Side-chain replacements in a minibinder against a Pin-related recombinase

The target, a site-specific recombinase from Lactobacillaceae related to the DNA invertase Pin, is modelled with this sequence: MAKIGYARVSTRDQNLARQIEQLHDAGVNKIFQEKLSGKNADRPQLKAMLDYIRDDDEVVVLSLDRLGRNSHDLTDIIETIRHRGAQLNVLNLPSFASIEDPNLRNW

The starting minibinder, of 72 residues, is: DDDDEFDEAFKILEKYLKKLEKKYKNPGEFIKAIRQFKRDIEDEEENGSEDVEEFLELMEVIMQIMEMQASR

The site comprises a charged and polar region around target D65, R66, R69 and S71, a nonpolar surface including L64, L74, I78 and L88, and the stretch from N92 to F96. The binder meets it mainly with helices 1 and 3, while helix 2 reaches target F96. All structures and binding changes described here are computed, and none is measured. Each mutant is built on, and compared with, the best design so far, called the incumbent.

1. The first mutant combines F6M and M66Y. Binder F6, in helix 1, rests against target D65, R69 and N70; M66, in helix 3, touches target F96. The predicted interaction is strengthened, and this mutant becomes the incumbent. M6 keeps R69 and N70, while Y66 keeps F96 and adds a hydrogen bond to the backbone of target P94. Tyrosine's pairing of ring and hydroxyl may suit this loop, although either replacement could be responsible.

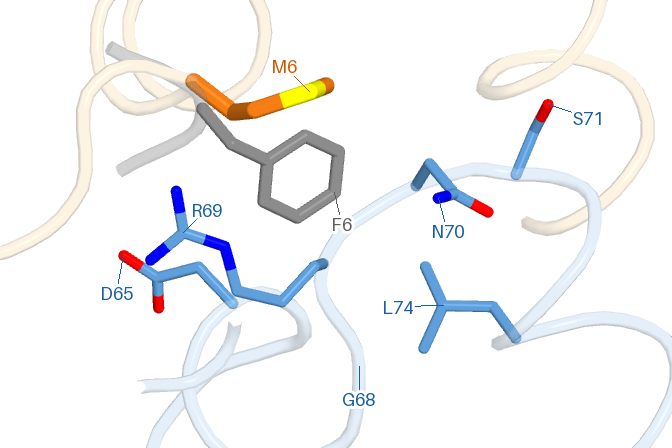
F6M beside target D65, R69 and N70, with the old side chain gray, the new one orange and target residues blue. The close-ups each come from a single predicted structure, whose polar contacts are dashed; only those that persist from model to model count as bonds in the text.

2. D1L, D7H and E54L come next. Binder D1 has no lasting contact, D7 sits near the like charge of target D65, and E54, in helix 3, hydrogen-bonds to target S71. The combination is predicted to be a wash, and the incumbent stays. H7 hydrogen-bonds to D65, whereas neither leucine engages the target. Relief of repulsion may offset the lost bonds to S71.

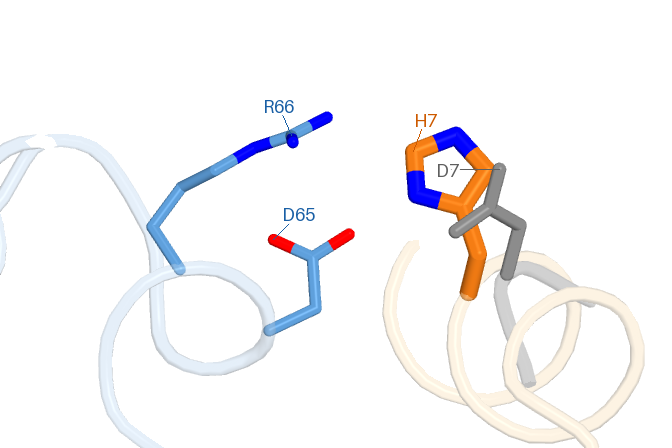
D7H with target D65 and R66.

3. This mutant pairs E21Y with M68A. Binder E21, in helix 1, touches target P94; M68, in helix 3, lies against target I78, R82, Q87 and L88. The computed verdict is neutral for binding, so neither is kept. Y21 extends to target F96, while A68 loses the methionine's contacts. Either a gain balances a loss, or M68 matters less than its reach suggests.

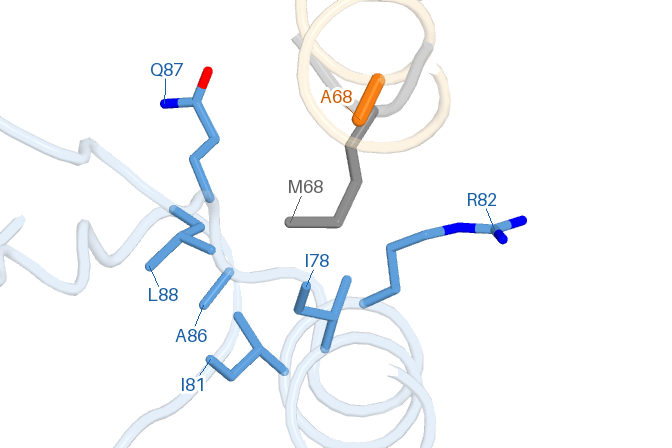
M68A with target I78, R82, Q87 and L88.

4. In E14K with E57Q, binder E14 of helix 1 only grazes target S63, N92 and L93, and E57 of helix 3 hydrogen-bonds to target S71. Modelling suggests that the binder retains its affinity, and the incumbent stands. K14 brushes N92, and Q57 brushes S71 without the bond. Both positions seem peripheral.

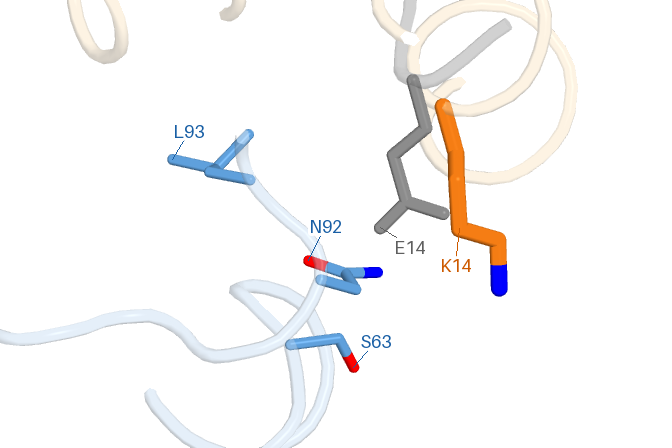
E14K with target S63, N92 and L93.

5. D7R and E21F replace two acids in helix 1, the first near target D65 and the second against target P94. Together they boost predicted binding and are carried forward. R7 forms a salt bridge with D65, despite the nearby positive charge of target R66, and F21 spreads across target P94, S95 and F96. Turning repulsion into attraction and covering nonpolar surface are both plausible contributions.

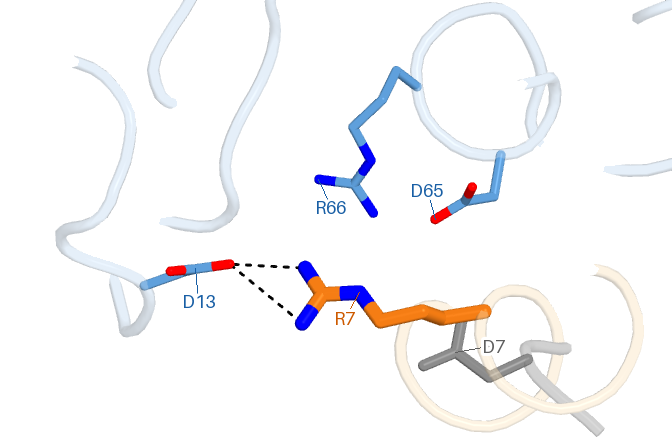
D7R with target D13, D65 and R66.

6. D2S accompanies E54D. Binder D2 skims target K39, while E54 hydrogen-bonds to target S71, including its backbone. Given these replacements, the binder is predicted to bind worse, and both are dropped. Neither new residue holds a contact, and binder D3 loses a salt bridge to target R8. Aspartate is probably too short to reach S71, but mutant 2 gives up those bonds without a net penalty, so the disturbance near the N-terminus may also count.

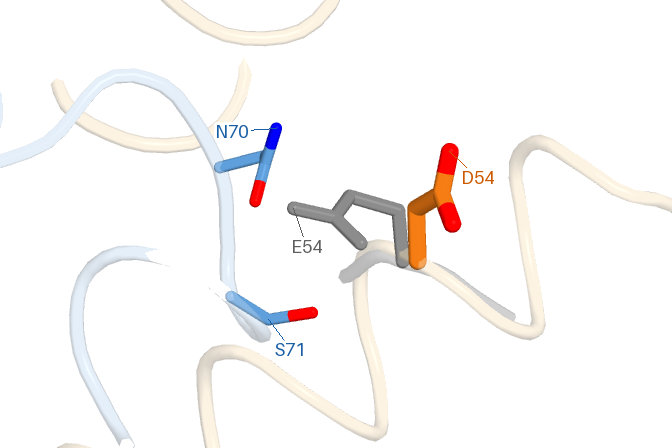
E54D with target N70 and S71.

7. D4N and F30L alter binder D4, which has no stable contact, and F30, which meets target F96 from helix 2. The modelled interaction is weakened, leaving the incumbent in place. N4 stays clear of the target and L30 still touches F96, so the contacts do not explain the loss. Leucine may fill the space less well than an aromatic ring.

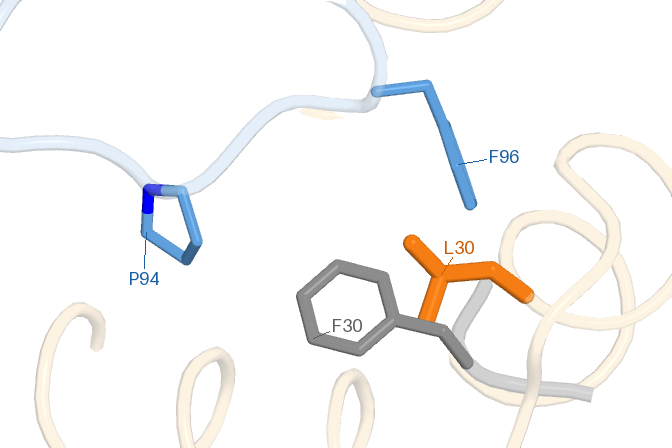
F30L with target P94 and F96.

8. E14T, L17D and L58Q are tested together. Binder E14 touches target N92 near the like charge of D65, L17 in helix 1 lies on target P94, and L58 in helix 3 meets target S71. This is predicted to be a large setback, and it is discarded. T14 loses contact, D17 and Q58 only graze the target, and binder R7 loses its bridge to D65. Putting polar groups in place of leucines probably spoils the packing, especially with a charge beside the nonpolar P94.

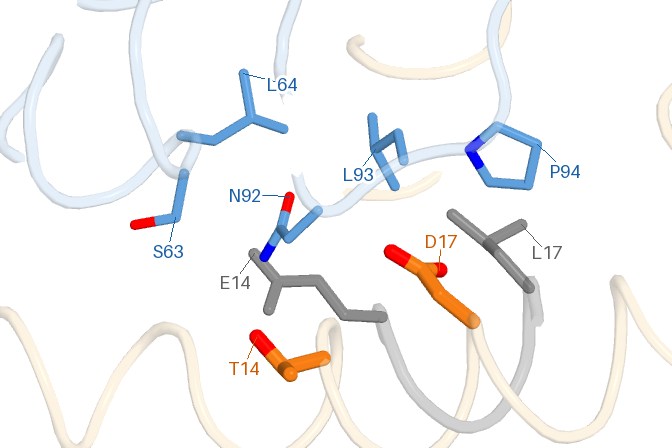
E14T and L17D with target N92, L93 and P94.

9. D4N returns with Y66Q and Q69K. Binder D4 is free of the target, while Y66 and Q69, both in helix 3, hydrogen-bond to the backbone of target P94 and L88 respectively. The computed verdict is strongly destabilizing for binding, and the incumbent remains. Q66 still touches target F96, but both bonds disappear, and binder M68 leaves L88. These backbone bonds may anchor the end of the helix, though their separate worth is unresolved.

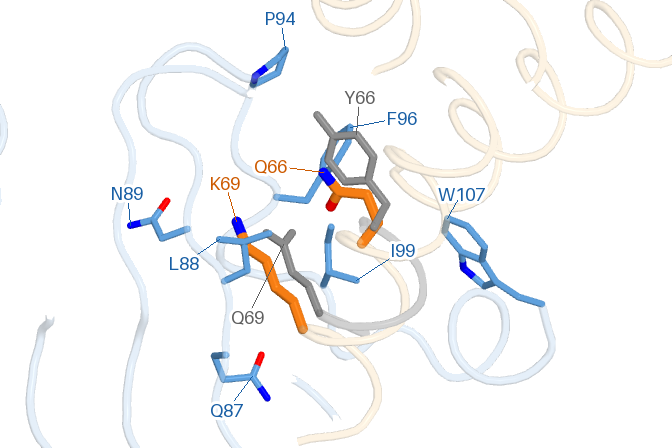
Y66Q and Q69K with target Q87, L88, P94 and F96.

10. E14T now joins Y24A and E57K. Binder E14 touches target N92, loop residue Y24 brushes target F96, and E57 hydrogen-bonds to target S71. Modelling suggests that affinity is retained, and nothing is adopted. T14 keeps N92, A24 makes no contact, and K57 only skims S71. This tolerance of threonine points to the leucine replacements as the likelier trouble in mutant 8.

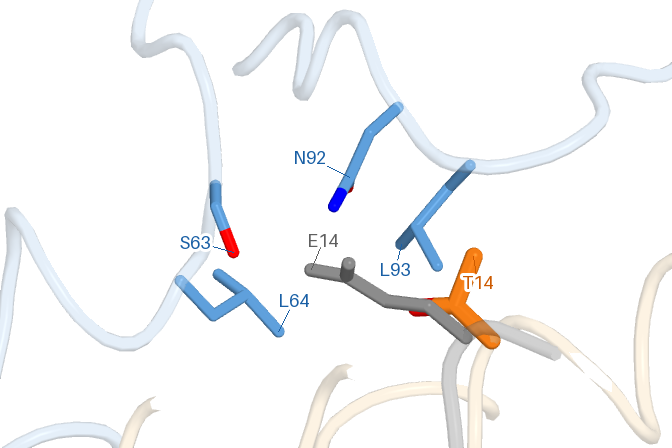
E14T with target S63, N92 and L93.

11. R7W alone replaces the binder arginine that pairs with target D65. It reduces predicted binding and is not kept. W7 lies instead against target R69, N70 and L74, while binder M6 loses target N70 and Y66 loses target F96. The bulky ring apparently cannot make up for the salt bridge, and may crowd M6.

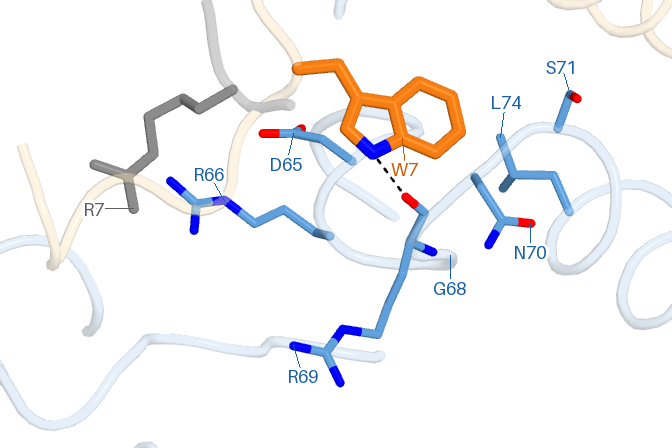
R7W with target D65, R69, N70 and L74.

12. L17H and F21R change the binder residues covering target P94, of which F21 also reaches S95 and F96. With this pair the binder is expected to bind worse, so the incumbent holds. H17 touches target L93 and P94, but R21 retains only F96. This largely nonpolar patch probably prefers hydrophobic partners to polar or charged ones.

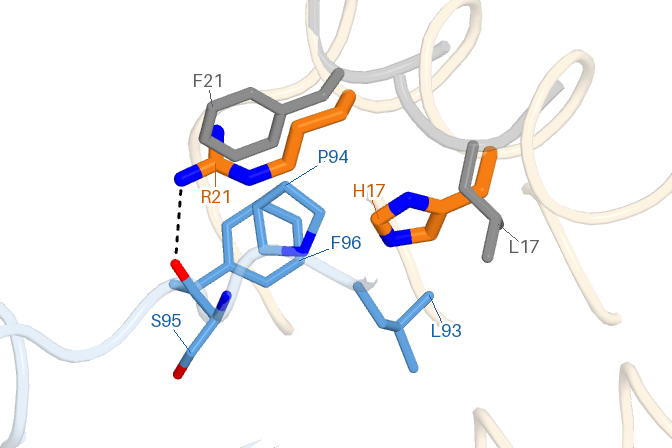
F21R and L17H with target L93, P94, S95 and F96.

13. F10R is combined with I31F. Binder F10, in helix 1, rests against target L64, D65 and L74; I31, in helix 2, has no persistent contact in the incumbent. The predicted interaction is greatly weakened, and both are rejected. F31 reaches target F96 and W107. R10 loses L74 and forms no salt bridge with D65, while binder R7 loses its own. An unpaired charge beside target L64 is a plausible cause, though F31 may share the cost.

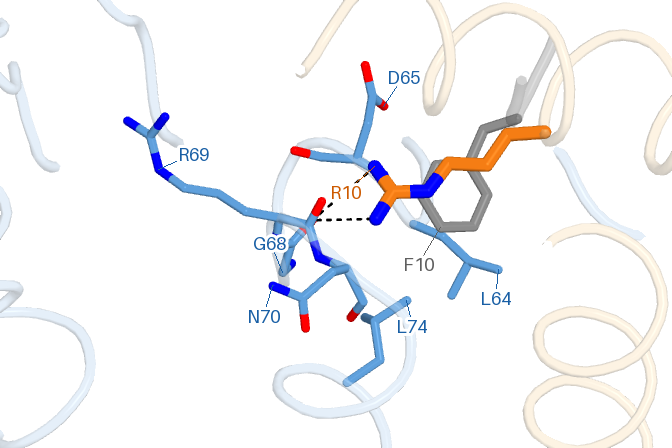
F10R with target L64, D65 and L74.

14. F10V alone changes the same phenylalanine, which contacts target L64, D65 and L74. It is predicted to be an improvement and becomes the incumbent. V10 keeps L64 and D65 but gives up L74, and binder M6 gains contact with D65. A smaller nonpolar side chain may let helix 1 settle more comfortably against the target.

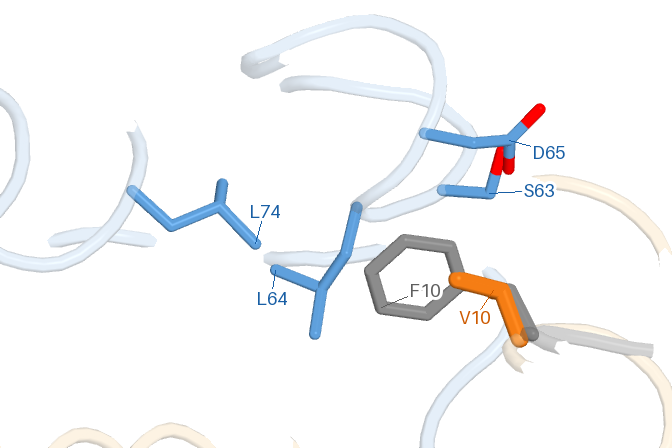
F10V with target L64, D65 and L74.

15. D1P, Q64L and R72Q involve both termini and helix 3. Binder D1 grazes target T11, Q64 grazes target T75, and R72 touches target Q87. The computed verdict is stabilizing for binding, and all are carried forward. P1 meets target N70, the new leucine meets target I78, Q72 hydrogen-bonds to Q87, and binder D3 gains a salt bridge to target R66. The benefit may be shared among these additions.

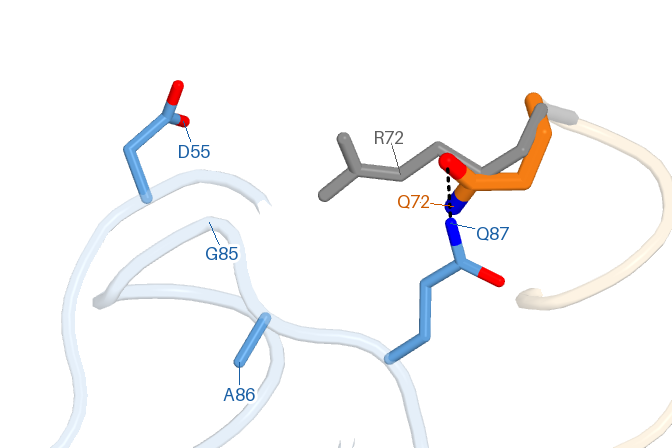
R72Q with target G85, A86 and Q87.

16. R7M is paired with I62Y. Binder R7 now bridges to target D13 and D65, and I62, in helix 3, touches target L64. Modelling suggests that the binder loses affinity, and the incumbent stays. M7 touches D65 without either bridge. Y62 adds target L93, but binder V10 loses target L64, and E54 and L58 fit less closely against target S71. The missing charge agrees with mutant 11, although tyrosine's bulk may contribute.

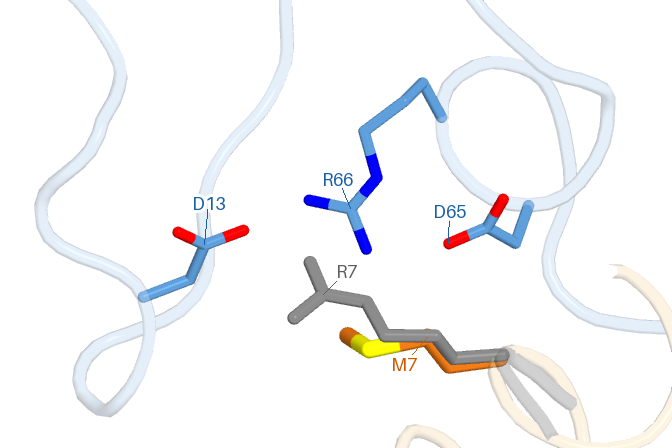
R7M with target D13, D65 and R66.

17. K11R and E57G affect binder K11, which stands clear of the target in helix 1, and E57, which now only skims target S71. They leave predicted binding about the same and are not adopted. R11 and G57 engage no further than their predecessors, supporting the view that position 57 contributes little.

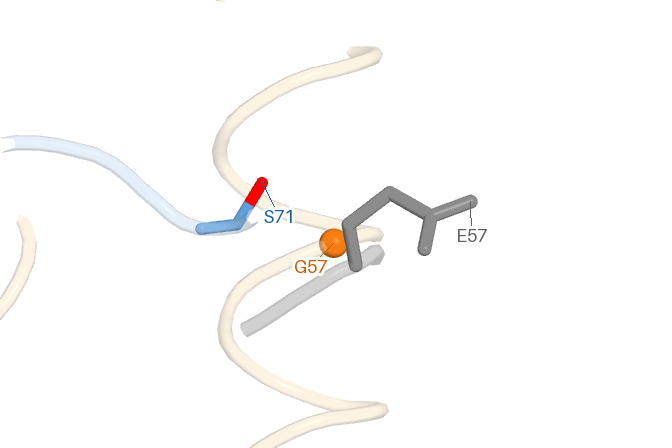
E57G with target S71.

18. F21R, L58A and I65L span two helices. Binder F21 covers target P94 to F96, L58 meets target S71, and I65, in helix 3, lies against target L64, I78 and L88. Given all three, the binder is predicted to bind far worse, and the incumbent is retained. R21 keeps only P94, A58 loses contact, and L65 touches target L88 and V90. The binder shifts on the target, and its D3 loses the bridges to target R8 and R66. Weakening several hydrophobic supports at once probably unseats it.

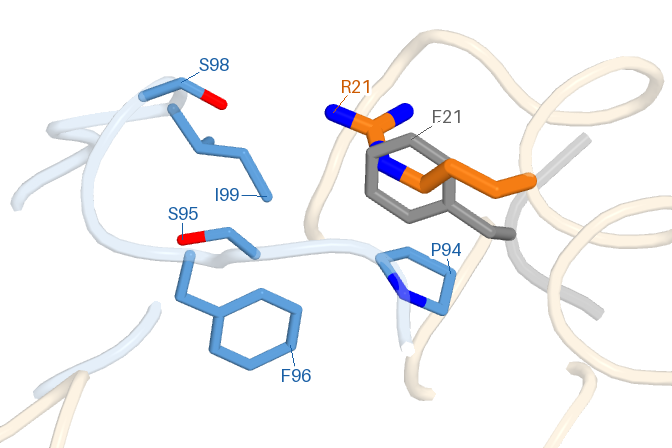
F21R with target P94, S95 and F96.

The best design overall is mutant 15, carrying D1P, F6M, D7R, F10V, E21F, Q64L, M66Y and R72Q. Its interface is modelled with confidence, and its predicted binding is far better than that of the start.

Its sequence is: PDDDEMREAVKILEKYLKKLFKKYKNPGEFIKAIRQFKRDIEDEEENGSEDVEEFLELMEVIMLIYEMQASQ

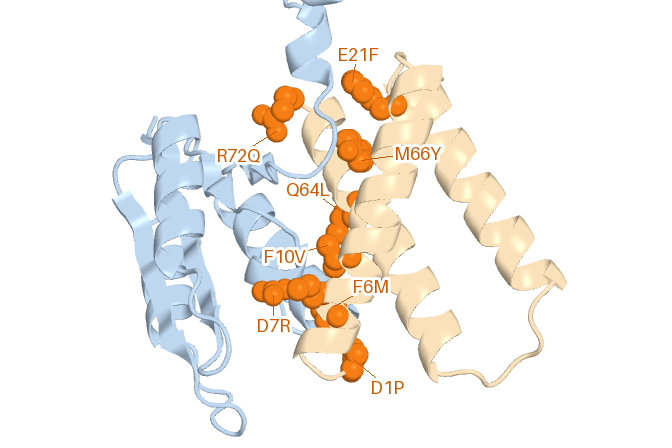
The final complex, with the target pale blue, the binder pale orange and side chains that differ from the start as orange spheres.

The predictions favor a binder with a positive side chain at position 7, facing target D13 and D65, and a small nonpolar one at position 10, beside target L64. These preferences rest on single replacements; the others are inferred from combinations. Target P94 and F96 appear to want hydrophobic cover from binder L17, F21 and F30. Along helix 3, the favored designs keep nonpolar residues at 58, 64 and 65, with Y66 and Q69 hydrogen-bonding to the target backbone. Binder M6, the acidic D3 near target R8 and R66, and E54 at target S71 complete the main contacts, while positions 14 and 57 tolerate varied side chains. The predictions argue against tryptophan at 7, charged or polar residues at 10, 17 and 21, trimming or polarizing L58, and giving up the backbone bonds at 66 and 69 together.